Client: My target is a DUF4376 domain-containing protein: MHVVNSPESMEKVLYKVKPNGIADVWLRNNEKLVQPATEELQESYEADEIFCQVDSTVISKDEIMADFDFWFSMLSQLPNSFDANELGIEARRTAKISEVSNECENTIISGIDVELNGEKQHFSLAIHDQINLFGKQAQISAGAKQCEYHQDGNPCKFYTADEMSTIITAAMEHVSMQQTYCNSMYDWIKSCELASQIEAIQYGDEIPEKYRSVVLKEYLKKESD

My starting design is a 63-residue minibinder: SNPDVEQAAAIRDTNLYILEIMKQMRDVDNAPDAGSPEGKQTRRDLQREFDEALALFLRQFAQ

This is the structural model for those sequences.
Amino acid sequence: MHVVNSPESMEKVLYKVKPNGIADVWLRNNEKLVQPATEELQESYEADEIFCQVDSTVISKDEIMADFDFWFSMLSQLPNSFDANELGIEARRTAKISEVSNECENTIISGIDVELNGEKQHFSLAIHDQINLFGKQAQISAGAKQCEYHQDGNPCKFYTADEMSTIITAAMEHVSMQQTYCNSMYDWIKSCELASQIEAIQYGDEIPEKYRSVVLKEYLKKESD
Amino acid sequence: SNPDVEQAAAIRDTNLYILEIMKQMRDVDNAPDAGSPEGKQTRRDLQREFDEALALFLRQFAQ
């Protein structure tokens, strides 16, 4: 806490939000006129001032103004650099990226539903399932007319080359779509400058068009058709 | 996991926790029952939580 002087009456709470979502906050208390204006001397005001930094999504200027004496007392106890401002926002970006990456992997592994002969069949896509499907594609390319495979919870059976190609195509498109969507989510998260923007992002959200890759736009166009 | 990411998340979580305790303290101070024995006890408990959280933050995260 320091005594400050100004030629003008000071704002009781000066609140400046930085691009990273942290606000710089000055609180002024006990302001008094200590020098009236004269022909020789400029007007001067004196106050007790504290400086602190707060997360703008947690404590607003209006909240501080509404209970000024409370906030002046409590915020005076914080260090001047309460959180490492840039480290805090970058840490939030990194944590959100990790969250959406995990959701992407889980969505891929959950697998796909494929309609075959009017029946919906479900196929999981753990990494080894994907490797097995690549192997089946190689067999079909080599001339196999059918492949042994199974849907989740069912015994193996023979699928025709056409049925197997349908499964493989759907699986490959699912993996590619989820990976492409997730990469565009990374670009969106990295562009966020406010903690509130980062915290609001969830896997499955509609990505703003400016962050959508060309490939993602093509996949979304297919879905609308 | 990356130790820098884990430490940054811990700093963020402690920061948010301290600010949330402050908001609860304000709410208790403004509540109709602030002067009651129950209200005063709640306020003392929050003050202790705040003091402990701030002490931890100052030891681990502040310059």

What does the site look like?

Consultant: It centres on a hydrophobic patch formed by target F70, W71, M74, L75 and L78, with acidic D55, E63 and D67 nearby. The binder's first helix lays L19, M22 and M25 across the site, while its K23 and R26 form salt bridges with target E63. Its second helix adds F50 and F57. All structures and binding changes here are computed predictions, not observations.

Client: What would you expect N15W with M22F to do to binding?

Consultant: Probably weaken it greatly. In the first helix, N15 touches target F82, and M22 nestles among target W71, M74, L75 and L78. The variant has no reliable predicted pose. A rigid ring may not fit where flexible methionine does, but either mutation could be responsible.

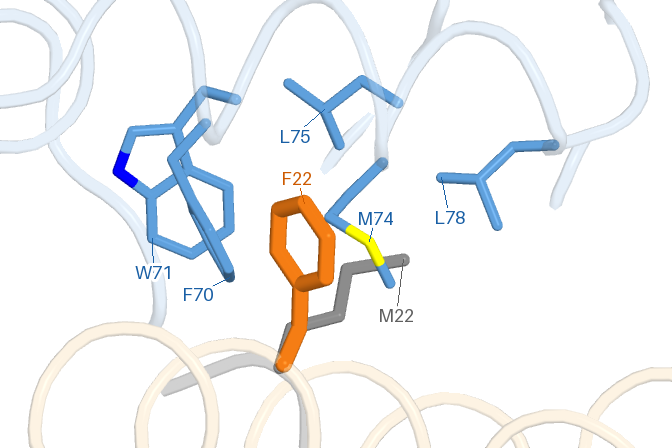
M22F overlaid on the earlier pose near target W71, M74, L75 and L78, with the old side chain gray, the new one orange and target residues blue. These views use one predicted model apiece and draw its polar contacts as dashes; only those that persist from model to model count as bonds in the text.

Client: Would P3F with L58E be a gain or a loss?

Consultant: A predicted gain, so both carry forward in the best design so far. Binder position 3 has no lasting target contact before or after. In the second helix, L58 rests against target P79, which E58 only grazes, and binder R12 loses its contact with target R92. Separating those positive charges might help, but the contacts offer no clear explanation.

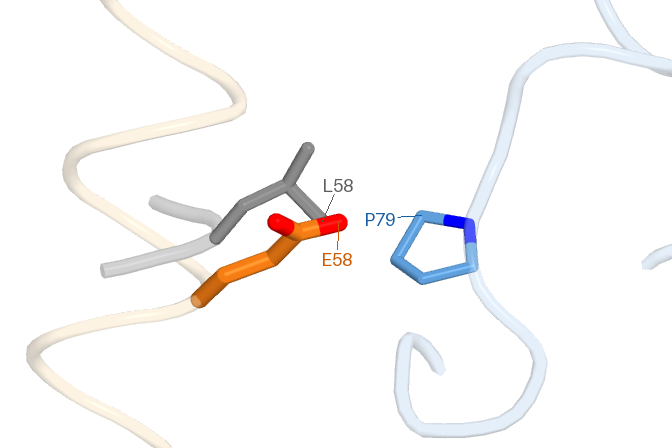
L58E beside target P79.

Client: Would L19E with F57Q disrupt binding?

Consultant: Yes, the prediction is severe disruption. Binder L19 sits against target D55, V58, I59 and F82, and binder F57 against target P79 and F82. With both made polar, the binder cannot be placed with confidence. Glutamate at 19 plausibly suffers from being buried beside an acidic residue.

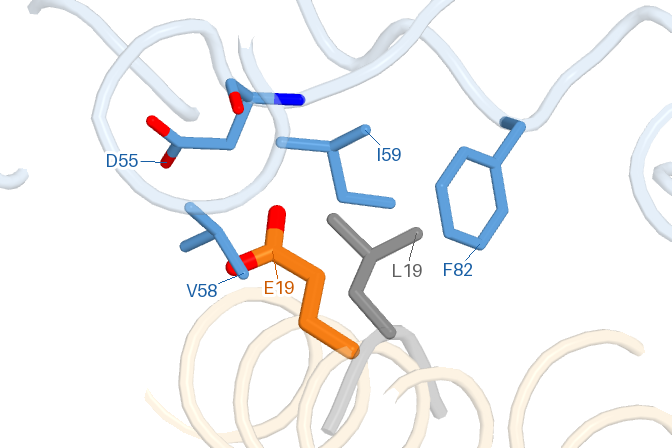
L19E on the earlier pose, among target D55, V58, I59 and F82.

Client: Quick question: does R26S with F57L make it bind better?

Consultant: No, it is predicted to bind far worse. Binder R26 pairs with target E63 and lies along D67, F70 and W71. Serine lacks that reach and charge, while leucine at 57 offers target P79 and F82 less surface. No dependable pose emerges to show which matters more.

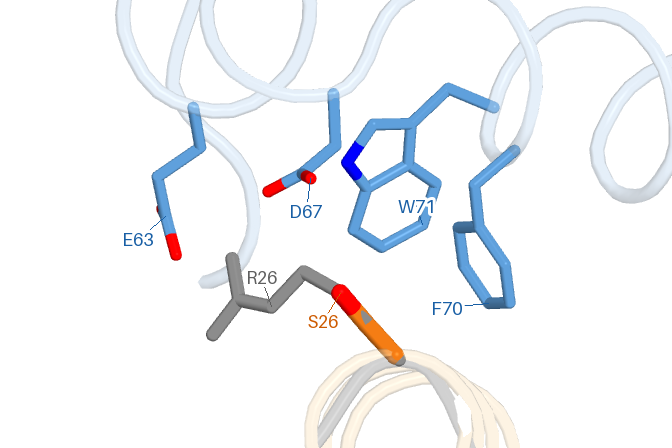
R26S on the earlier pose, with target E63, D67, F70 and W71.

Client: What should L16A with F61L do to binding strength, if anything?

Consultant: Probably strengthen it, and both join the best design so far. In the first helix, A16 touches target D55 as leucine does. In the second, position 61 trades target S81 and L87 for F82. Binder N15 leaves F82 to hydrogen-bond with the target backbone at Q53 and D55, and binder E20 now meets target V58. The smaller side chains may let the helices settle closer, though neither can be credited alone.

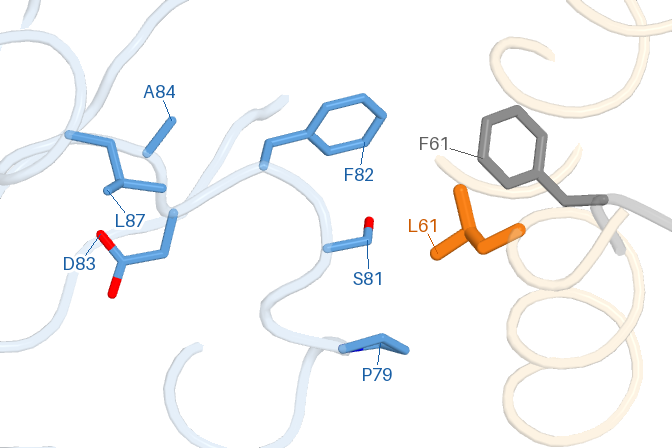
F61L near target S81, F82 and L87.

Client: Is F50A with L54D a gain or a loss for binding?

Consultant: A large predicted loss. From the second helix, F50 covers target M74 and Q77, and L54 covers target L78. The variant finds no convincing pose, perhaps because alanine removes much of that cover and aspartate puts a charge against a hydrophobic side chain.

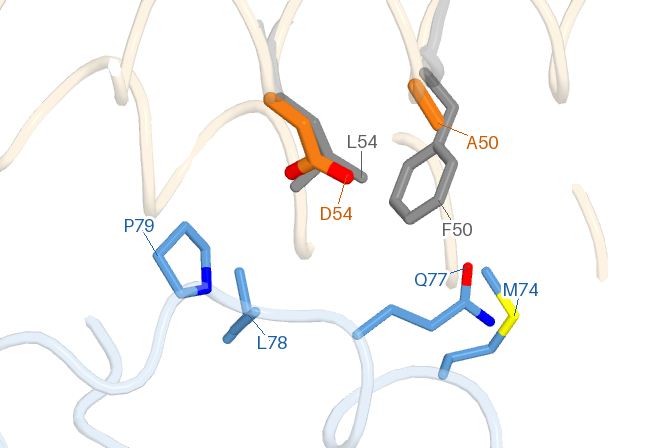
L54D and F50A on the earlier pose, facing target M74, Q77 and L78.

Client: Would K23Y with F57G disrupt binding?

Consultant: Yes, modelled binding falls sharply. Binder Y23 keeps lysine's hydrogen bond to the backbone of target V58 and its contact with W71, but the salt bridge to target E63 becomes a hydrogen bond. Binder G57 lets go of target L78 and P79, and glycine may also loosen the helix. The binder shifts, gaining contacts with target A91 and Q77 but losing the hydrogen bonds from its own N15.

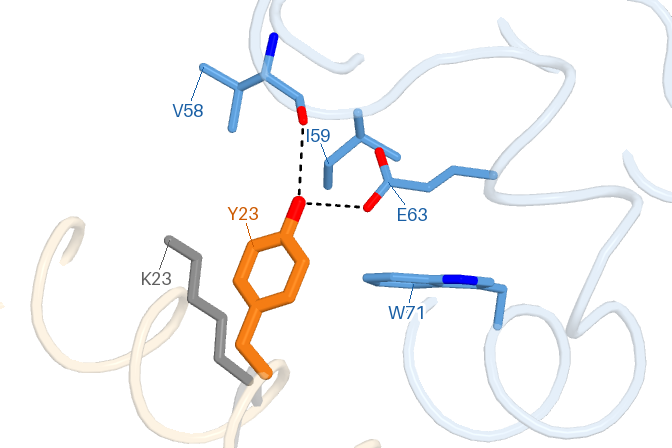
K23Y in the new pose, with target V58, I59, E63 and W71.

Client: Does R12H with K23E improve binding?

Consultant: No, predicted binding is much worse. Binder R12 forms a salt bridge with target D55, touches I22 and hydrogen-bonds to the backbone of N20, while binder K23 pairs with target E63. The pose moves, and neither replacement holds a steady contact. Glutamate at 23 is probably repelled by E63.

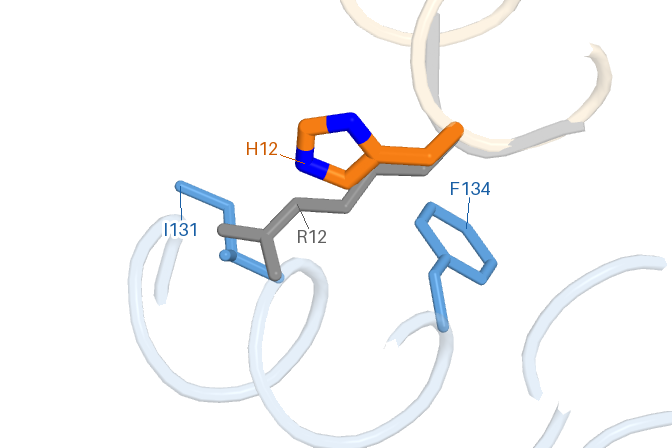
R12H in the new pose, with target I131 and F134.

Client: What do you expect from R12T with F57I?

Consultant: Probably little change in binding, so neither is kept. The binder shifts, and T12 exchanges arginine's partners for hydrogen bonds to target N85 and the A84 backbone, plus contact with I89. Binder I57 retains target P79 but not L78. Binder N15 loses its hydrogen bonds, while binder F3 and A8 reach target A84. The new contacts may offset the lost ones.

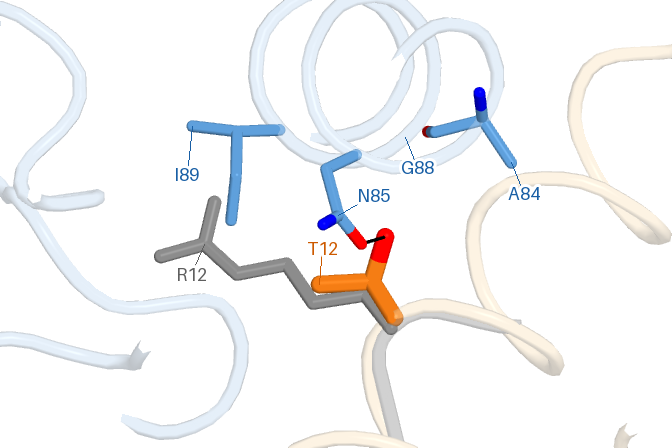
R12T in the new pose, near target A84, N85 and I89.

Client: Would M25E with L54R be a gain or a loss?

Consultant: A heavy loss, by prediction. Binder M25 lies on target M74, and binder L54 on target L78. With both charged, no trustworthy pose remains. The likely cost is stripping water from charged groups to press them onto a hydrophobic patch.

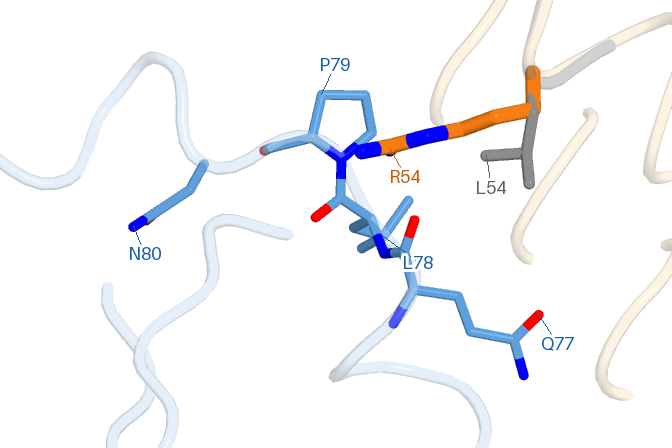
L54R on the earlier pose, by target Q77, L78 and P79.

Client: Would A16L with I18R disrupt binding?

Consultant: Yes, it is expected to suffer badly. In the first helix, A16 touches target D55 and I18 touches target L78. The variant has no reliable placement. Restoring leucine at 16 may crowd the interface, and arginine seems a poor partner for L78.

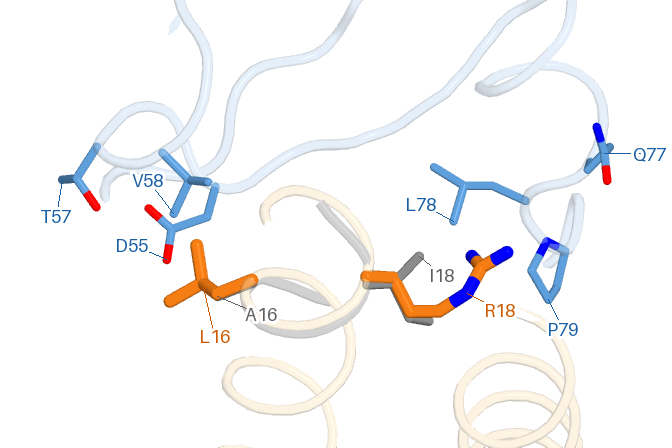
I18R and A16L on the earlier pose, near target D55, V58 and L78.

Client: Does R26V with F50L make it bind better?

Consultant: No, computed binding is far worse, with no credible pose. Binder R26 stretches along target D67, F70 and W71, and binder F50 meets target M74 and Q77. Both replacements are hydrophobic but smaller, which suggests that reach or shape matters at one or both positions.

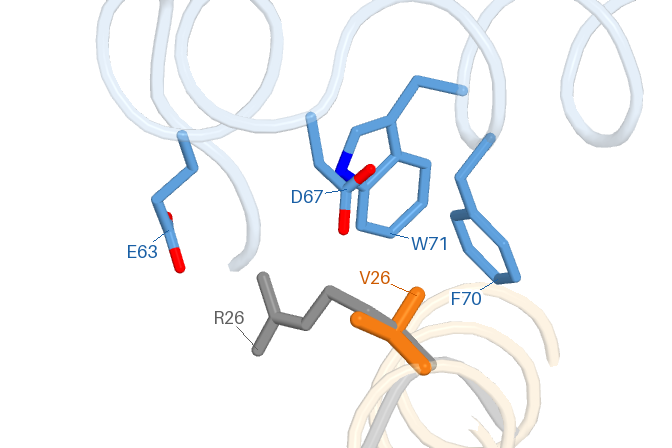
R26V on the earlier pose, beside target D67, F70 and W71.

Client: What would N15H with F57L do to binding?

Consultant: Probably nothing much, so the best design so far stands. Binder H15 keeps the hydrogen bond to the backbone of target Q53, loses the one to D55 and touches F82. Binder L57 holds target P79 but not L78, and binder A16, I18 and K23 each give up some packing. Since leucine at 57 is tolerated here, R26S looks the likelier cause of the earlier loss with F57L, though the surrounding sequence differs.

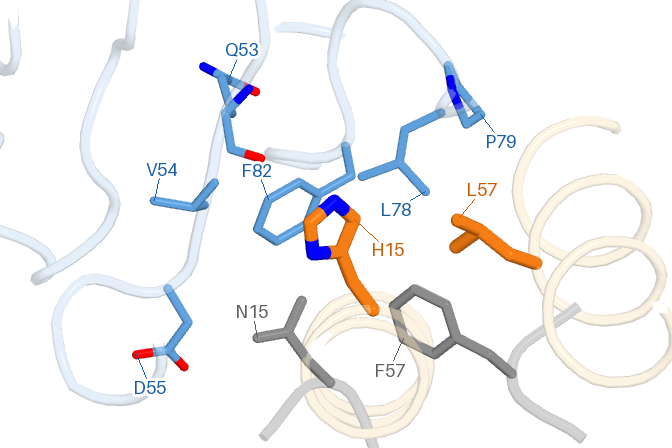
N15H and F57L with target Q53, D55, L78, P79 and F82.

Client: Is A16L with M25Q a gain or a loss?

Consultant: A large loss in predicted binding. Binder position 16 moves from target D55 to I22, Q53 and V54, while Q25 gives up methionine's contact with target M74. Uncovering M74 may be costly. Both variants that restore L16 fare poorly, but each carries another mutation too.

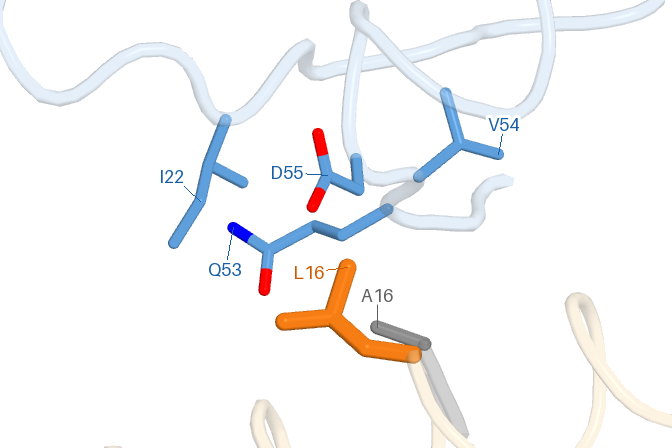
A16L in the new pose, near target I22, Q53, V54 and D55.

Client: Would N15Q with R26N disrupt binding?

Consultant: Yes, severely in the prediction, which settles on no clear pose. Glutamine's extra length may spoil the hydrogen bonds from binder position 15 to the target backbone at Q53 and D55. Asparagine at 26 is probably too short to span target D67, F70 and W71.

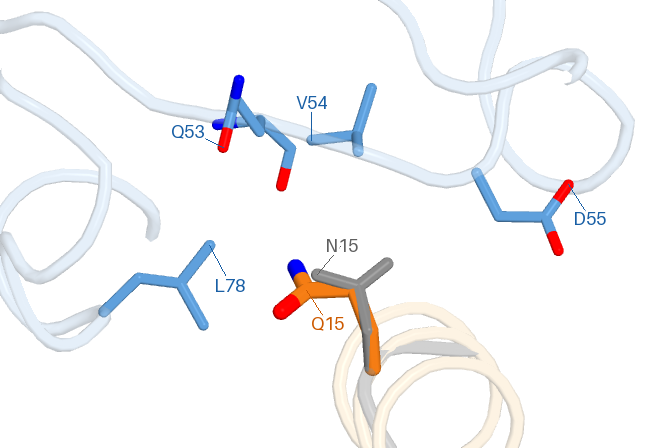
N15Q on the earlier pose, beside target Q53, V54 and D55.

Client: Does L19M with M22Y give better binding?

Consultant: No, it is predicted to bind much worse. Binder L19 fits against target V54, D55, V58 and I59, and binder M22 among target W71, M74, L75 and L78. The variant cannot be positioned reliably. As with M22F, a ring may be too bulky there, though losing leucine's branched shape at 19 could contribute.

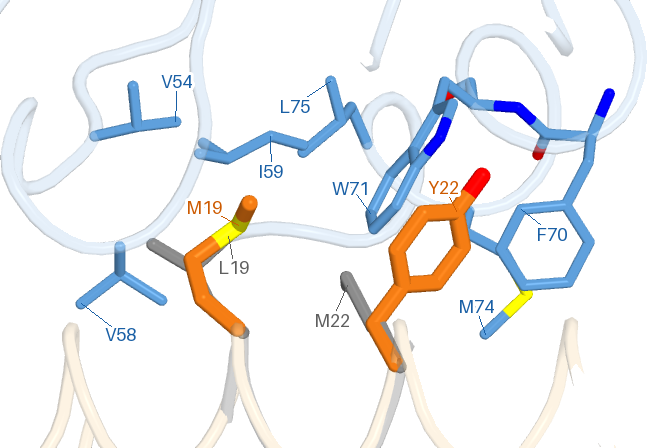
M22Y and L19M on the earlier pose, among target V58, I59, W71, M74 and L75.

Client: Which design comes out best overall?

Consultant: The one carrying P3F, L16A, L58E and F61L, predicted to bind far better than the start and with a confidently modelled interface: SNFDVEQAAAIRDTNAYILEIMKQMRDVDNAPDAGSPEGKQTRRDLQREFDEALALFERQLAQ

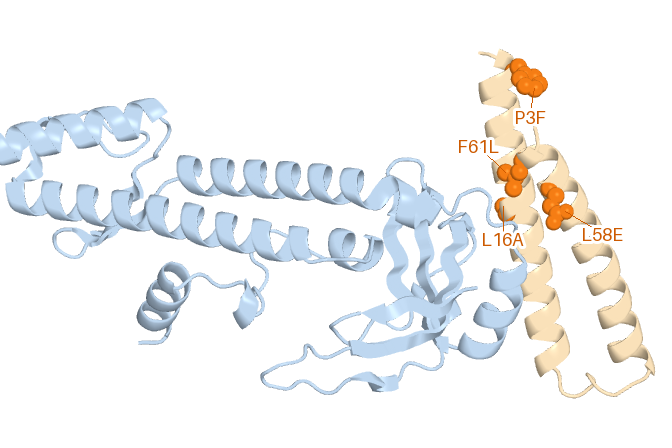
The whole final complex, with the target pale blue, the binder pale orange and side chains that differ from the start as orange spheres.

Client: So what does this target want from a binder?

Consultant: Mutations come in pairs here, so single-position lessons are inferences. The predictions favor a hydrophobic centre: flexible M22 in the hollow by target W71, L19 against target V58 and I59, and binder I18, M25, F50 and L54 covering target M74 and L78.

Around that centre, they favor a positive K23 facing target E63, a long R26 along target F70 and W71, and a side chain at 15 that hydrogen-bonds to the target backbone, with the smaller A16 and L61 preferred as a pair. Binder R12 pairs with target D55, though threonine is tolerated in a shifted pose, and position 57 can meet target P79 with phenylalanine, leucine or isoleucine.

They disfavor charged or polar replacements in the binder's hydrophobic centre, rings at 22, an acid at 23, short side chains at 26 or 50, and glycine or glutamine at 57.